The target is a tRNA-binding protein from the Bacteroidota/Chlorobiota group.

Target sequence: MDFTAYPLRVGTVAEAEVADGALRLVVDLGGGDRRTTTAHITERYTPEAVIGRQVAVVLDPPGAVQGEVVVLAAVSPEYGAVLLRPDADVPDGTAIV

Starting minibinder sequence: SKMTSAERQFYINVFTLAALFLVALLEDEDFEEAVEDNEDLISQIKQYANEFIEEFGDEAGFDFELPDDNSEESVEYMLEKIEEILKYLLQ

Co-folded model of the target and the binder:
């Protein structure tokens, strides 16, 4: 597998709102590249808690609407879906390899 | 039964990564070797998909079964069905 083409990136949550029991997010990938997603993370996060936070995303996953991403989370029965982020801030769009 | 928020996010992440893996598998120049090297992972993906279908399939409108074999045709079918599940989860 060629992981240099793998579509994992860091982005910043630019916008968030509650919609249908989930959070609808806009993720900034830098260079004017903004993507949308729905993340099922309302058990732990409000819109205010995620705006400005860096997250790990998968770009253009199979089965998604063009221009969407999928937010990655660590999911467990005890803690629900917990977001992932870089240990220190990095530029938006930085590849996760 | 009703899928919790955390369960939905779990399946979104599992099936997103599974789909990426299956695309890479189908694009490998030596497909048969790639399958042979990854039999356990392919089996785990099928198990997650079968568990999803068993628990939520009636509700989501899915009534397919994944093939037992790992021919290129069967892996293509598996990818197609996982993409359908993802579309349902992401709506």

All structures here are computed rather than measured, so read every effect on binding as a prediction.

## Step 1: T16A and L90M

In the binder, T16 on helix 1 rests against target V58 and V70, while L90 on helix 3 touches target A64 and V70. The T16A/L90M variant is predicted to bind better than the start and becomes the current lead.

A16 meets target P61 and V70, and M90 keeps the leucine's partners. Binder L20 now reaches target V58, and binder L86 reaches target P61 and G63. The smaller alanine may let the helices settle closer, though either substitution could be responsible.

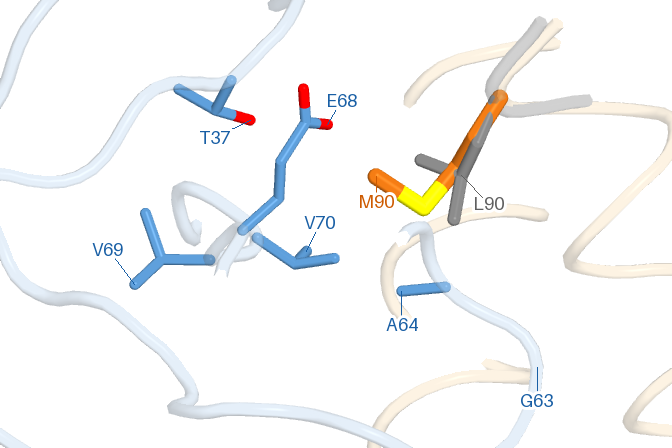
L90M near target A64, E68 and V70, with the old side chain gray, the new one orange and target residues blue. Only one of the repeated predictions is pictured each time, with dashes for its possible hydrogen bonds; the text goes by what most predictions agree on, which may be fewer bonds.

## Step 2: S5G and L86F

Binder S5, early in helix 1, touches target E43, and L86 on helix 3 lies against target loop residues P61 and G63. With S5G and L86F, modeled binding is tighter, and both are carried forward.

F86 keeps the leucine's contacts and adds target A64 and V70, while the backbones of binder G5 and A6 hydrogen-bond to target E43. Broader nonpolar coverage by the ring and a closer backbone approach may both contribute.

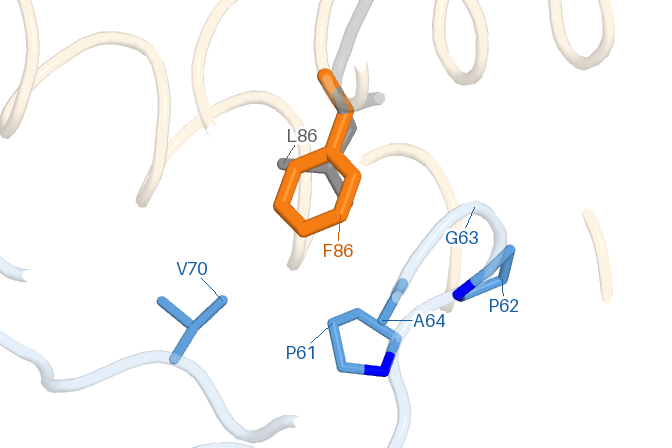
L86F beside target P61, G63, A64 and V70.

## Step 3: A6E and F86Y

Binder A6 touches target G80 and bonds through its backbone to target E43, while F86 covers target P61, G63, A64 and V70. In the A6E/F86Y variant, predicted recognition of the target is poorer than in the current lead, which stays.

Y86 retains the ring contacts and adds a hydrogen bond to target E68. However, E6 loses the backbone bond and puts a negative charge near target E43. That repulsion plausibly outweighs the gain, although binder M90 also slips off target V70.

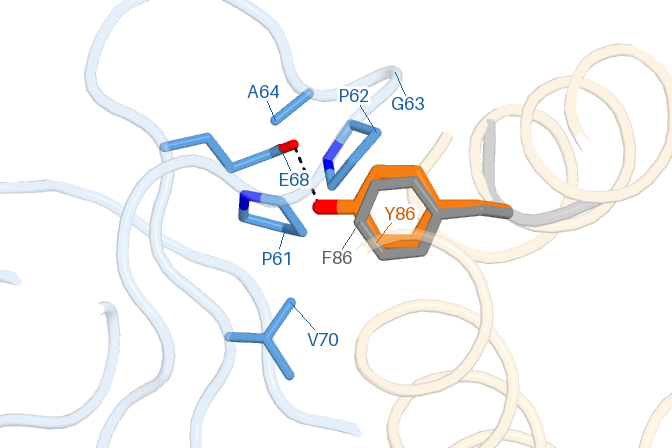
F86Y among target P61, G63, A64, E68 and V70.

## Step 4: R8S and L17Y

On binder helix 1, R8 lies against target H40 and hydrogen-bonds to it, while L17 only grazes target V58. Together, R8S and L17Y are predicted to be strongly unfavorable for binding, and neither is kept.

S8 still touches target H40 but makes no hydrogen bond, and Y17 finds no lasting partner. Serine may be too short to cover the histidine well, or tyrosine too bulky for its site. The contacts alone do not explain so large a drop.

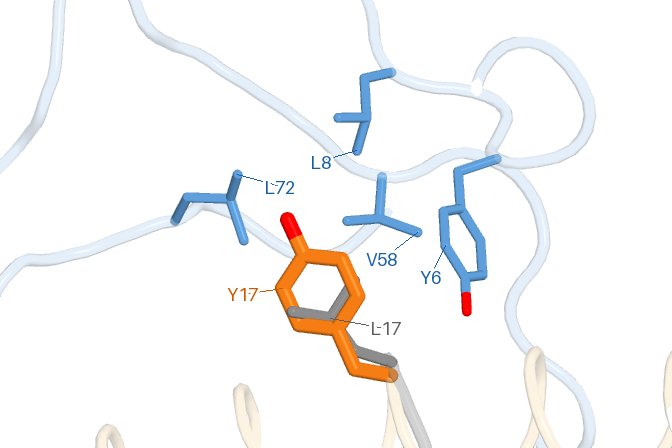
L17Y with target Y6, L8, V58 and L72.

## Step 5: F10Y and F86Q

Binder F10 on helix 1 touches target V75, and F86 spans target P61, G63, A64 and V70. Against the current lead, F10Y with F86Q is predicted to make a poorer binder, so the pair is dropped.

Y10 still meets target V75, but Q86 retains only target G63. Binder L20 and V23 also lose target P61 and P62, respectively. The likeliest reading is that a flexible, polar amide cannot replace a ring on this nonpolar patch.

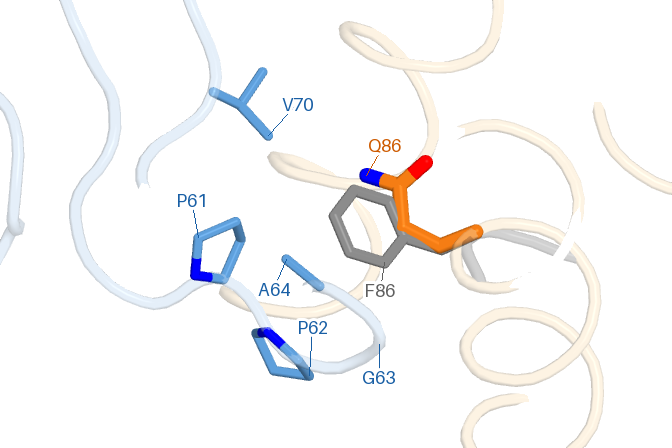
F86Q next to target P61, G63, A64 and V70.

## Step 6: R8K and V23K

Binder R8 hydrogen-bonds to target H40, and V23, farther along helix 1, touches target P62. The R8K/V23K variant is expected to bind about as well as the current lead and is not adopted.

Each lysine keeps its predecessor's partner, though the hydrogen bond disappears. Binder L17 and D28 pick up target V58 and M1, respectively. The arginine's bond therefore seems dispensable, perhaps because lysine's long carbon chain still lies along the histidine.

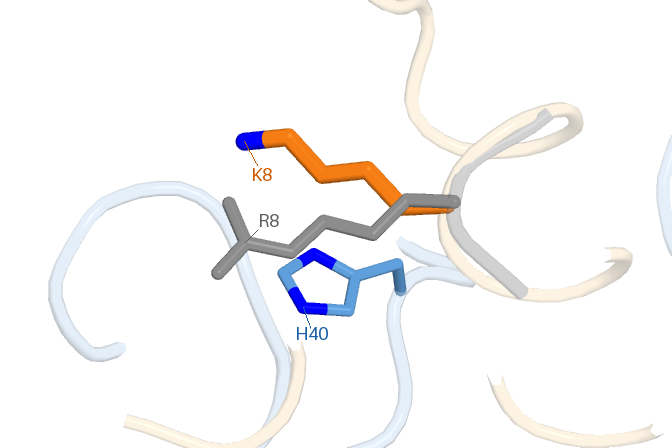
R8K beside target H40.

## Step 7: A19G and K87R

Binder A19 on helix 1 sits against target P62, and K87 on helix 3 touches target G63. With A19G and K87R, the binder is predicted to hold the target more tightly, and this becomes the current lead.

R87 hydrogen-bonds to the backbone of target G63 and forms a salt bridge with target E68. G19 only skims target P62, which binder L79 now reaches. Arginine's broad, charged tip can serve several partners at once and probably helps, though glycine may also make room for the loop.

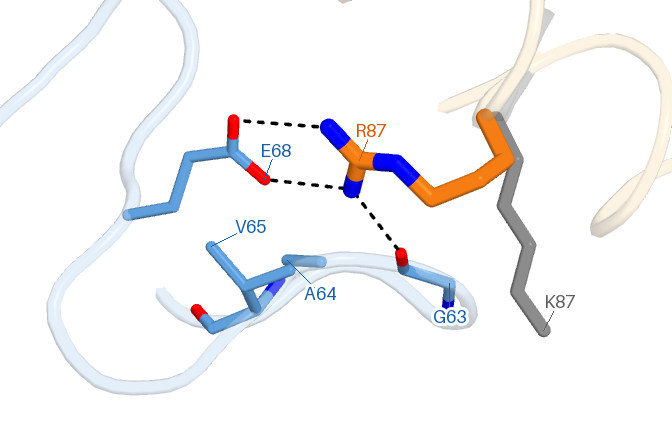
K87R with target G63, A64, V65 and E68.

## Step 8: V14I and L20H

On binder helix 1, V14 has no consistent contact with the target, whereas L20 nestles among target P7, P61 and P62. In the V14I/L20H variant, computed recognition roughly equals that of the current lead, which is retained.

I14 stays out of contact. H20 keeps the prolines and adds hydrogen bonds to the backbone of target L59 and D60, while binder L79 loses target P62. The cost of stripping water from a polar ring may offset the new bonds.

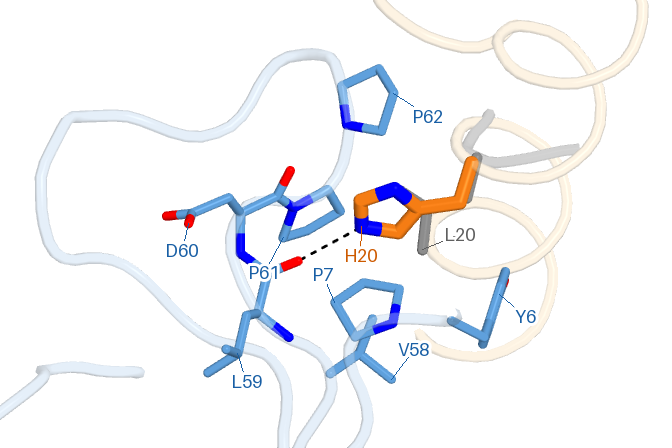
L20H among target P7, L59, D60, P61 and P62.

## Step 9: N13Y, E83N and M90V

Binder N13 on helix 1 hydrogen-bonds to the backbone of target V71 and A73 and touches L72 between them. On helix 3, E83 meets target P62 and G63, and M90 meets target E68 and V70. Combined, N13Y, E83N and M90V are predicted to be highly unfavorable for binding and are discarded.

Y13 touches target V58 and L72 but makes no backbone bonds. N83 bonds to target G63, and V90 trades its side-chain contacts for a backbone bond to target T38. Losing the polar anchor at position 13 and methionine's reach probably both hurt.

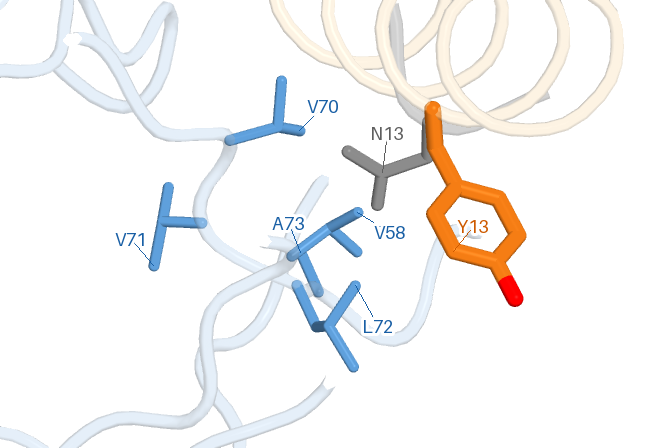
N13Y near target V58, V71, L72 and A73.

## Step 10: F21V and M90L

Binder F21 on helix 1 touches target M1 and F3 and bonds through its backbone to target Y6. Binder M90 lies against target E68 and V70. Relative to the current lead, F21V with M90L is predicted to give a weaker binder, and neither is carried forward.

V21 loses steady contact, and L90 only brushes target T38 and E68. Both side chains branch and reach less far than those they replace, which may loosen the edges of the interface.

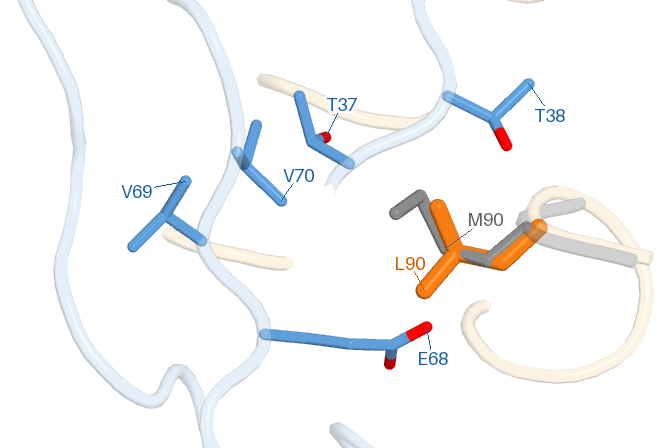
M90L beside target T38, E68 and V70.

## Step 11: N13S, F21Y and R87Q

Binder N13 bonds to target V71 and A73, F21 touches target M1 and F3, and R87 links target G63 and E68. The N13S/F21Y/R87Q variant is modeled to bind worse, leaving the current lead in place.

S13 makes only glancing contact, apparently too short for the backbone bonds, and Y21 has no stable partner. Q87 keeps the bond to target G63 but, being neutral, loses the salt bridge. Any of these losses could contribute.

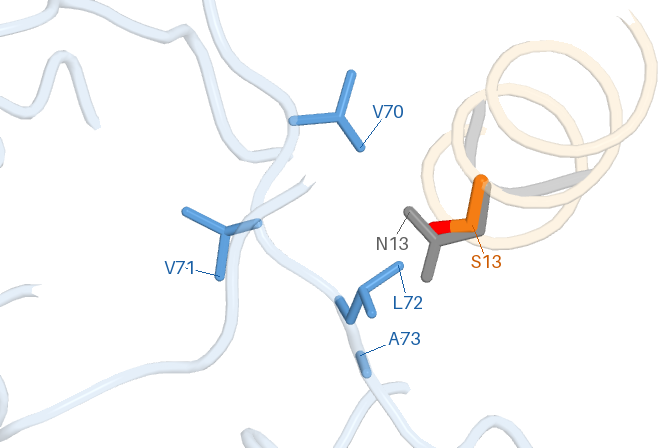
N13S facing target V70, V71, L72 and A73.

## Step 12: N13D and R87H

Binder N13 engages the target backbone at V71 and A73, and R87 bonds to target G63 while pairing with target E68. With N13D and R87H, predicted binding is far looser, and both are rejected.

D13 keeps the bond to target A73 but not V71. H87 keeps the bond to target G63 but loses the salt bridge. Aspartate's side chain matches asparagine in size yet cannot donate a hydrogen bond, and burying its charge is probably costly.

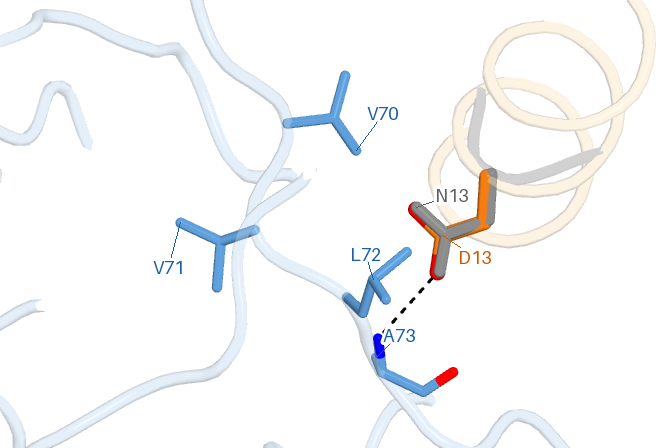
N13D against target V71, L72 and A73.

## Step 13: N13Q and D28E

Binder N13 bonds to target V71 and A73, while D28, in a binder loop, grazes target M1. In the N13Q/D28E variant, predicted recognition is about level with the current lead, which remains unchanged.

E28 is as peripheral as the aspartate. Q13 touches target L72 and bonds to target A73, without the V71 bond. Aspartate made the same contacts in step 12, which suggests that a neutral amide matters more than that bond, although R87H clouds the comparison.

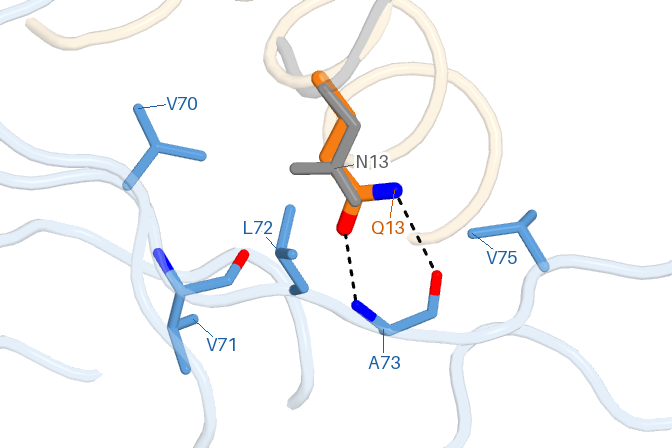
N13Q alongside target V71, L72, A73 and V75.

## Step 14: L17N and A24F

On binder helix 1, L17 touches target Y6 and A24 touches target M1. The pairing of L17N and A24F is computed to be unfavorable for binding and is set aside.

F24 keeps target M1 and adds target Y6, but N17 only skims target Y6, V58 and L72. A polar amide among these largely nonpolar neighbors may cost more than the new ring contact returns.

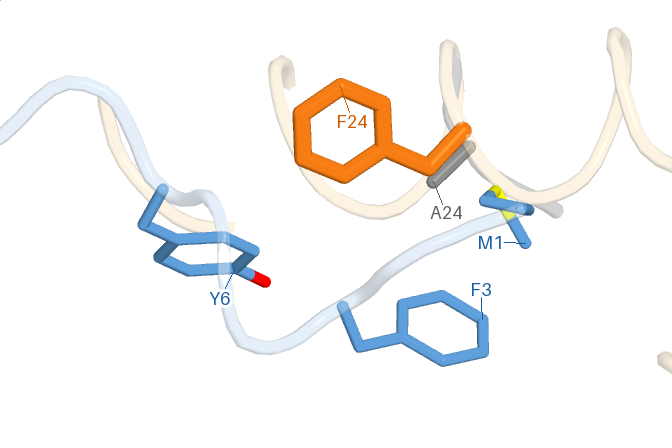
A24F near target M1, F3 and Y6.

## Step 15: I12V and M90L

Binder I12 on helix 1 and M90 on helix 3 both touch target V70, and M90 also meets target E68. Against the current lead, I12V with M90L is predicted to leave a much poorer binder, so neither stays.

V12 still reaches target V70, while L90 has only faint contact with target T38, H40 and E68. Shortening both side chains may leave this region underfilled. M90L also featured in step 10, which casts suspicion on it without isolating it.

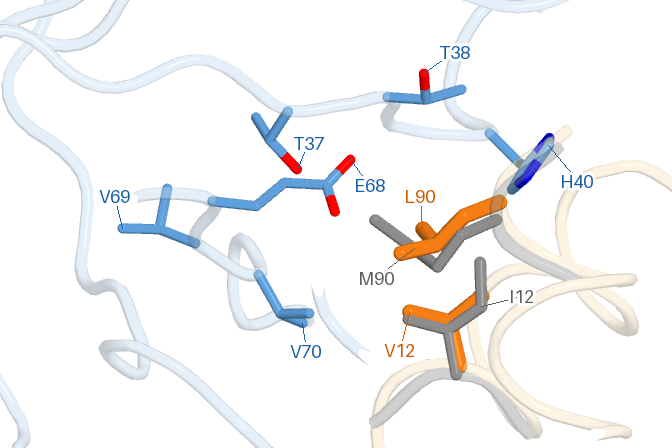
M90L and I12V with target T38, H40, E68 and V70.

## Step 16: R8K, I12L and L20H

Along binder helix 1, R8 bonds to target H40, I12 touches target V70, and L20 sits among target P7, P61 and P62. The R8K/I12L/L20H variant is predicted to bind better and becomes the current lead.

All three keep their neighbors. K8 gives up the hydrogen bond, and H20 bonds to the backbone of target L59 and D60. Binder M90 moves from target V70 to T37, and the backbones of binder L89 and M90 bond to target H40 and T38, respectively. R8K and L20H each appeared in neutral variants, so I12L or the combination may improve the seating of helix 3.

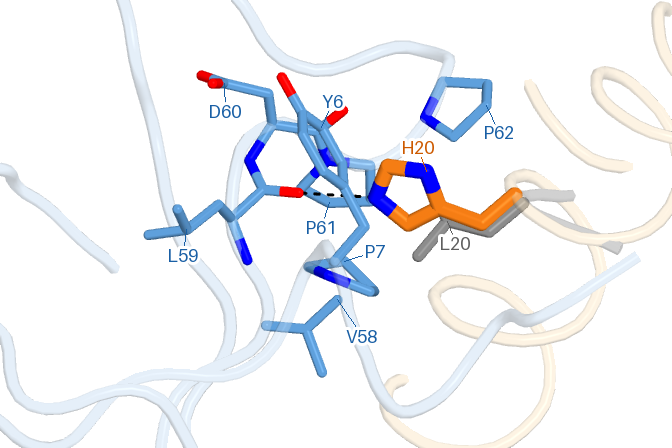
L20H beside target P7, L59, D60, P61 and P62.

## Step 17: V14I, F21A and E83M

Binder V14 lacks a steady partner, F21 touches target M1 and F3, and E83 lies against target P62 and G63. With V14I, F21A and E83M, expected binding is much like that of the current lead, and none is adopted.

I14 remains out of contact, A21 keeps only target F3, and M83 retains the glutamate's partners. Neither the ring at position 21 nor the charge at 83 appears essential, unless opposing effects cancel.

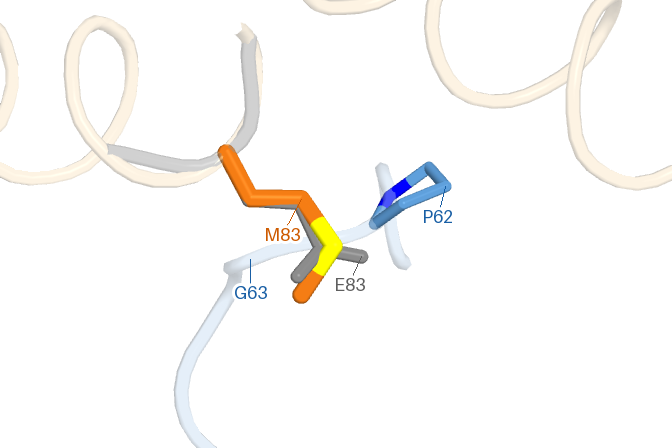
E83M next to target P62 and G63.

## The final design

The best design overall comes from step 16 and is predicted to bind far better than the start. It carries S5G, R8K, I12L, T16A, A19G, L20H, L86F, K87R and L90M.

Final sequence: SKMTGAEKQFYLNVFALAGHFLVALLEDEDFEEAVEDNEDLISQIKQYANEFIEEFGDEAGFDFELPDDNSEESVEYMLEKIEEIFRYLMQ

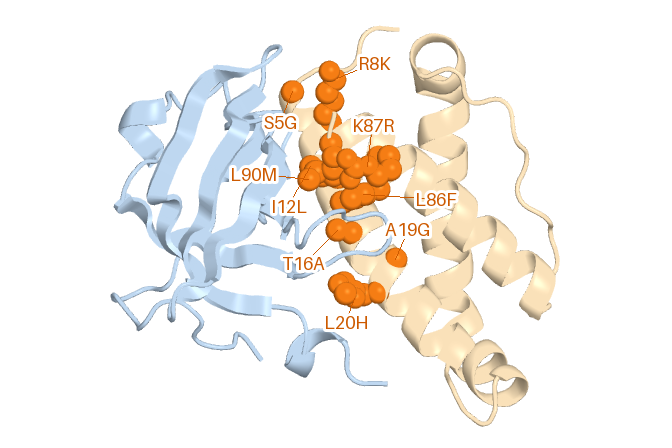
The final complex, with the target pale blue, the binder pale orange and side chains that differ from the start as orange spheres.

## What this target wants

The predictions favor a helix 1 that hydrogen-bonds to the target's backbone. Binder Q9, never varied, engages target H40 and V71. A neutral amide suits position 13, beside target V71 and A73, and histidine at 20 can reach target L59 and D60. Around these, the favored design has small residues at 5, 6, 16 and 19, a long basic side chain at 8, and leucines at 12 and 17.

On helix 3, the models favor phenylalanine at 86 over the target's P61 to A64 loop, arginine at 87 for target G63 and E68, and flexible methionine at 90. Binder positions 14, 21 and 83 appear more tolerant.

Because substitutions always came in groups, individual preferences remain inferences. With that caution, the predictions argue against an acid near target E43, a polar amide at binder position 17 or 86, and tyrosine, serine or aspartate at 13. They also disfavor branched replacements for binder M90 and giving up the salt bridge to target E68.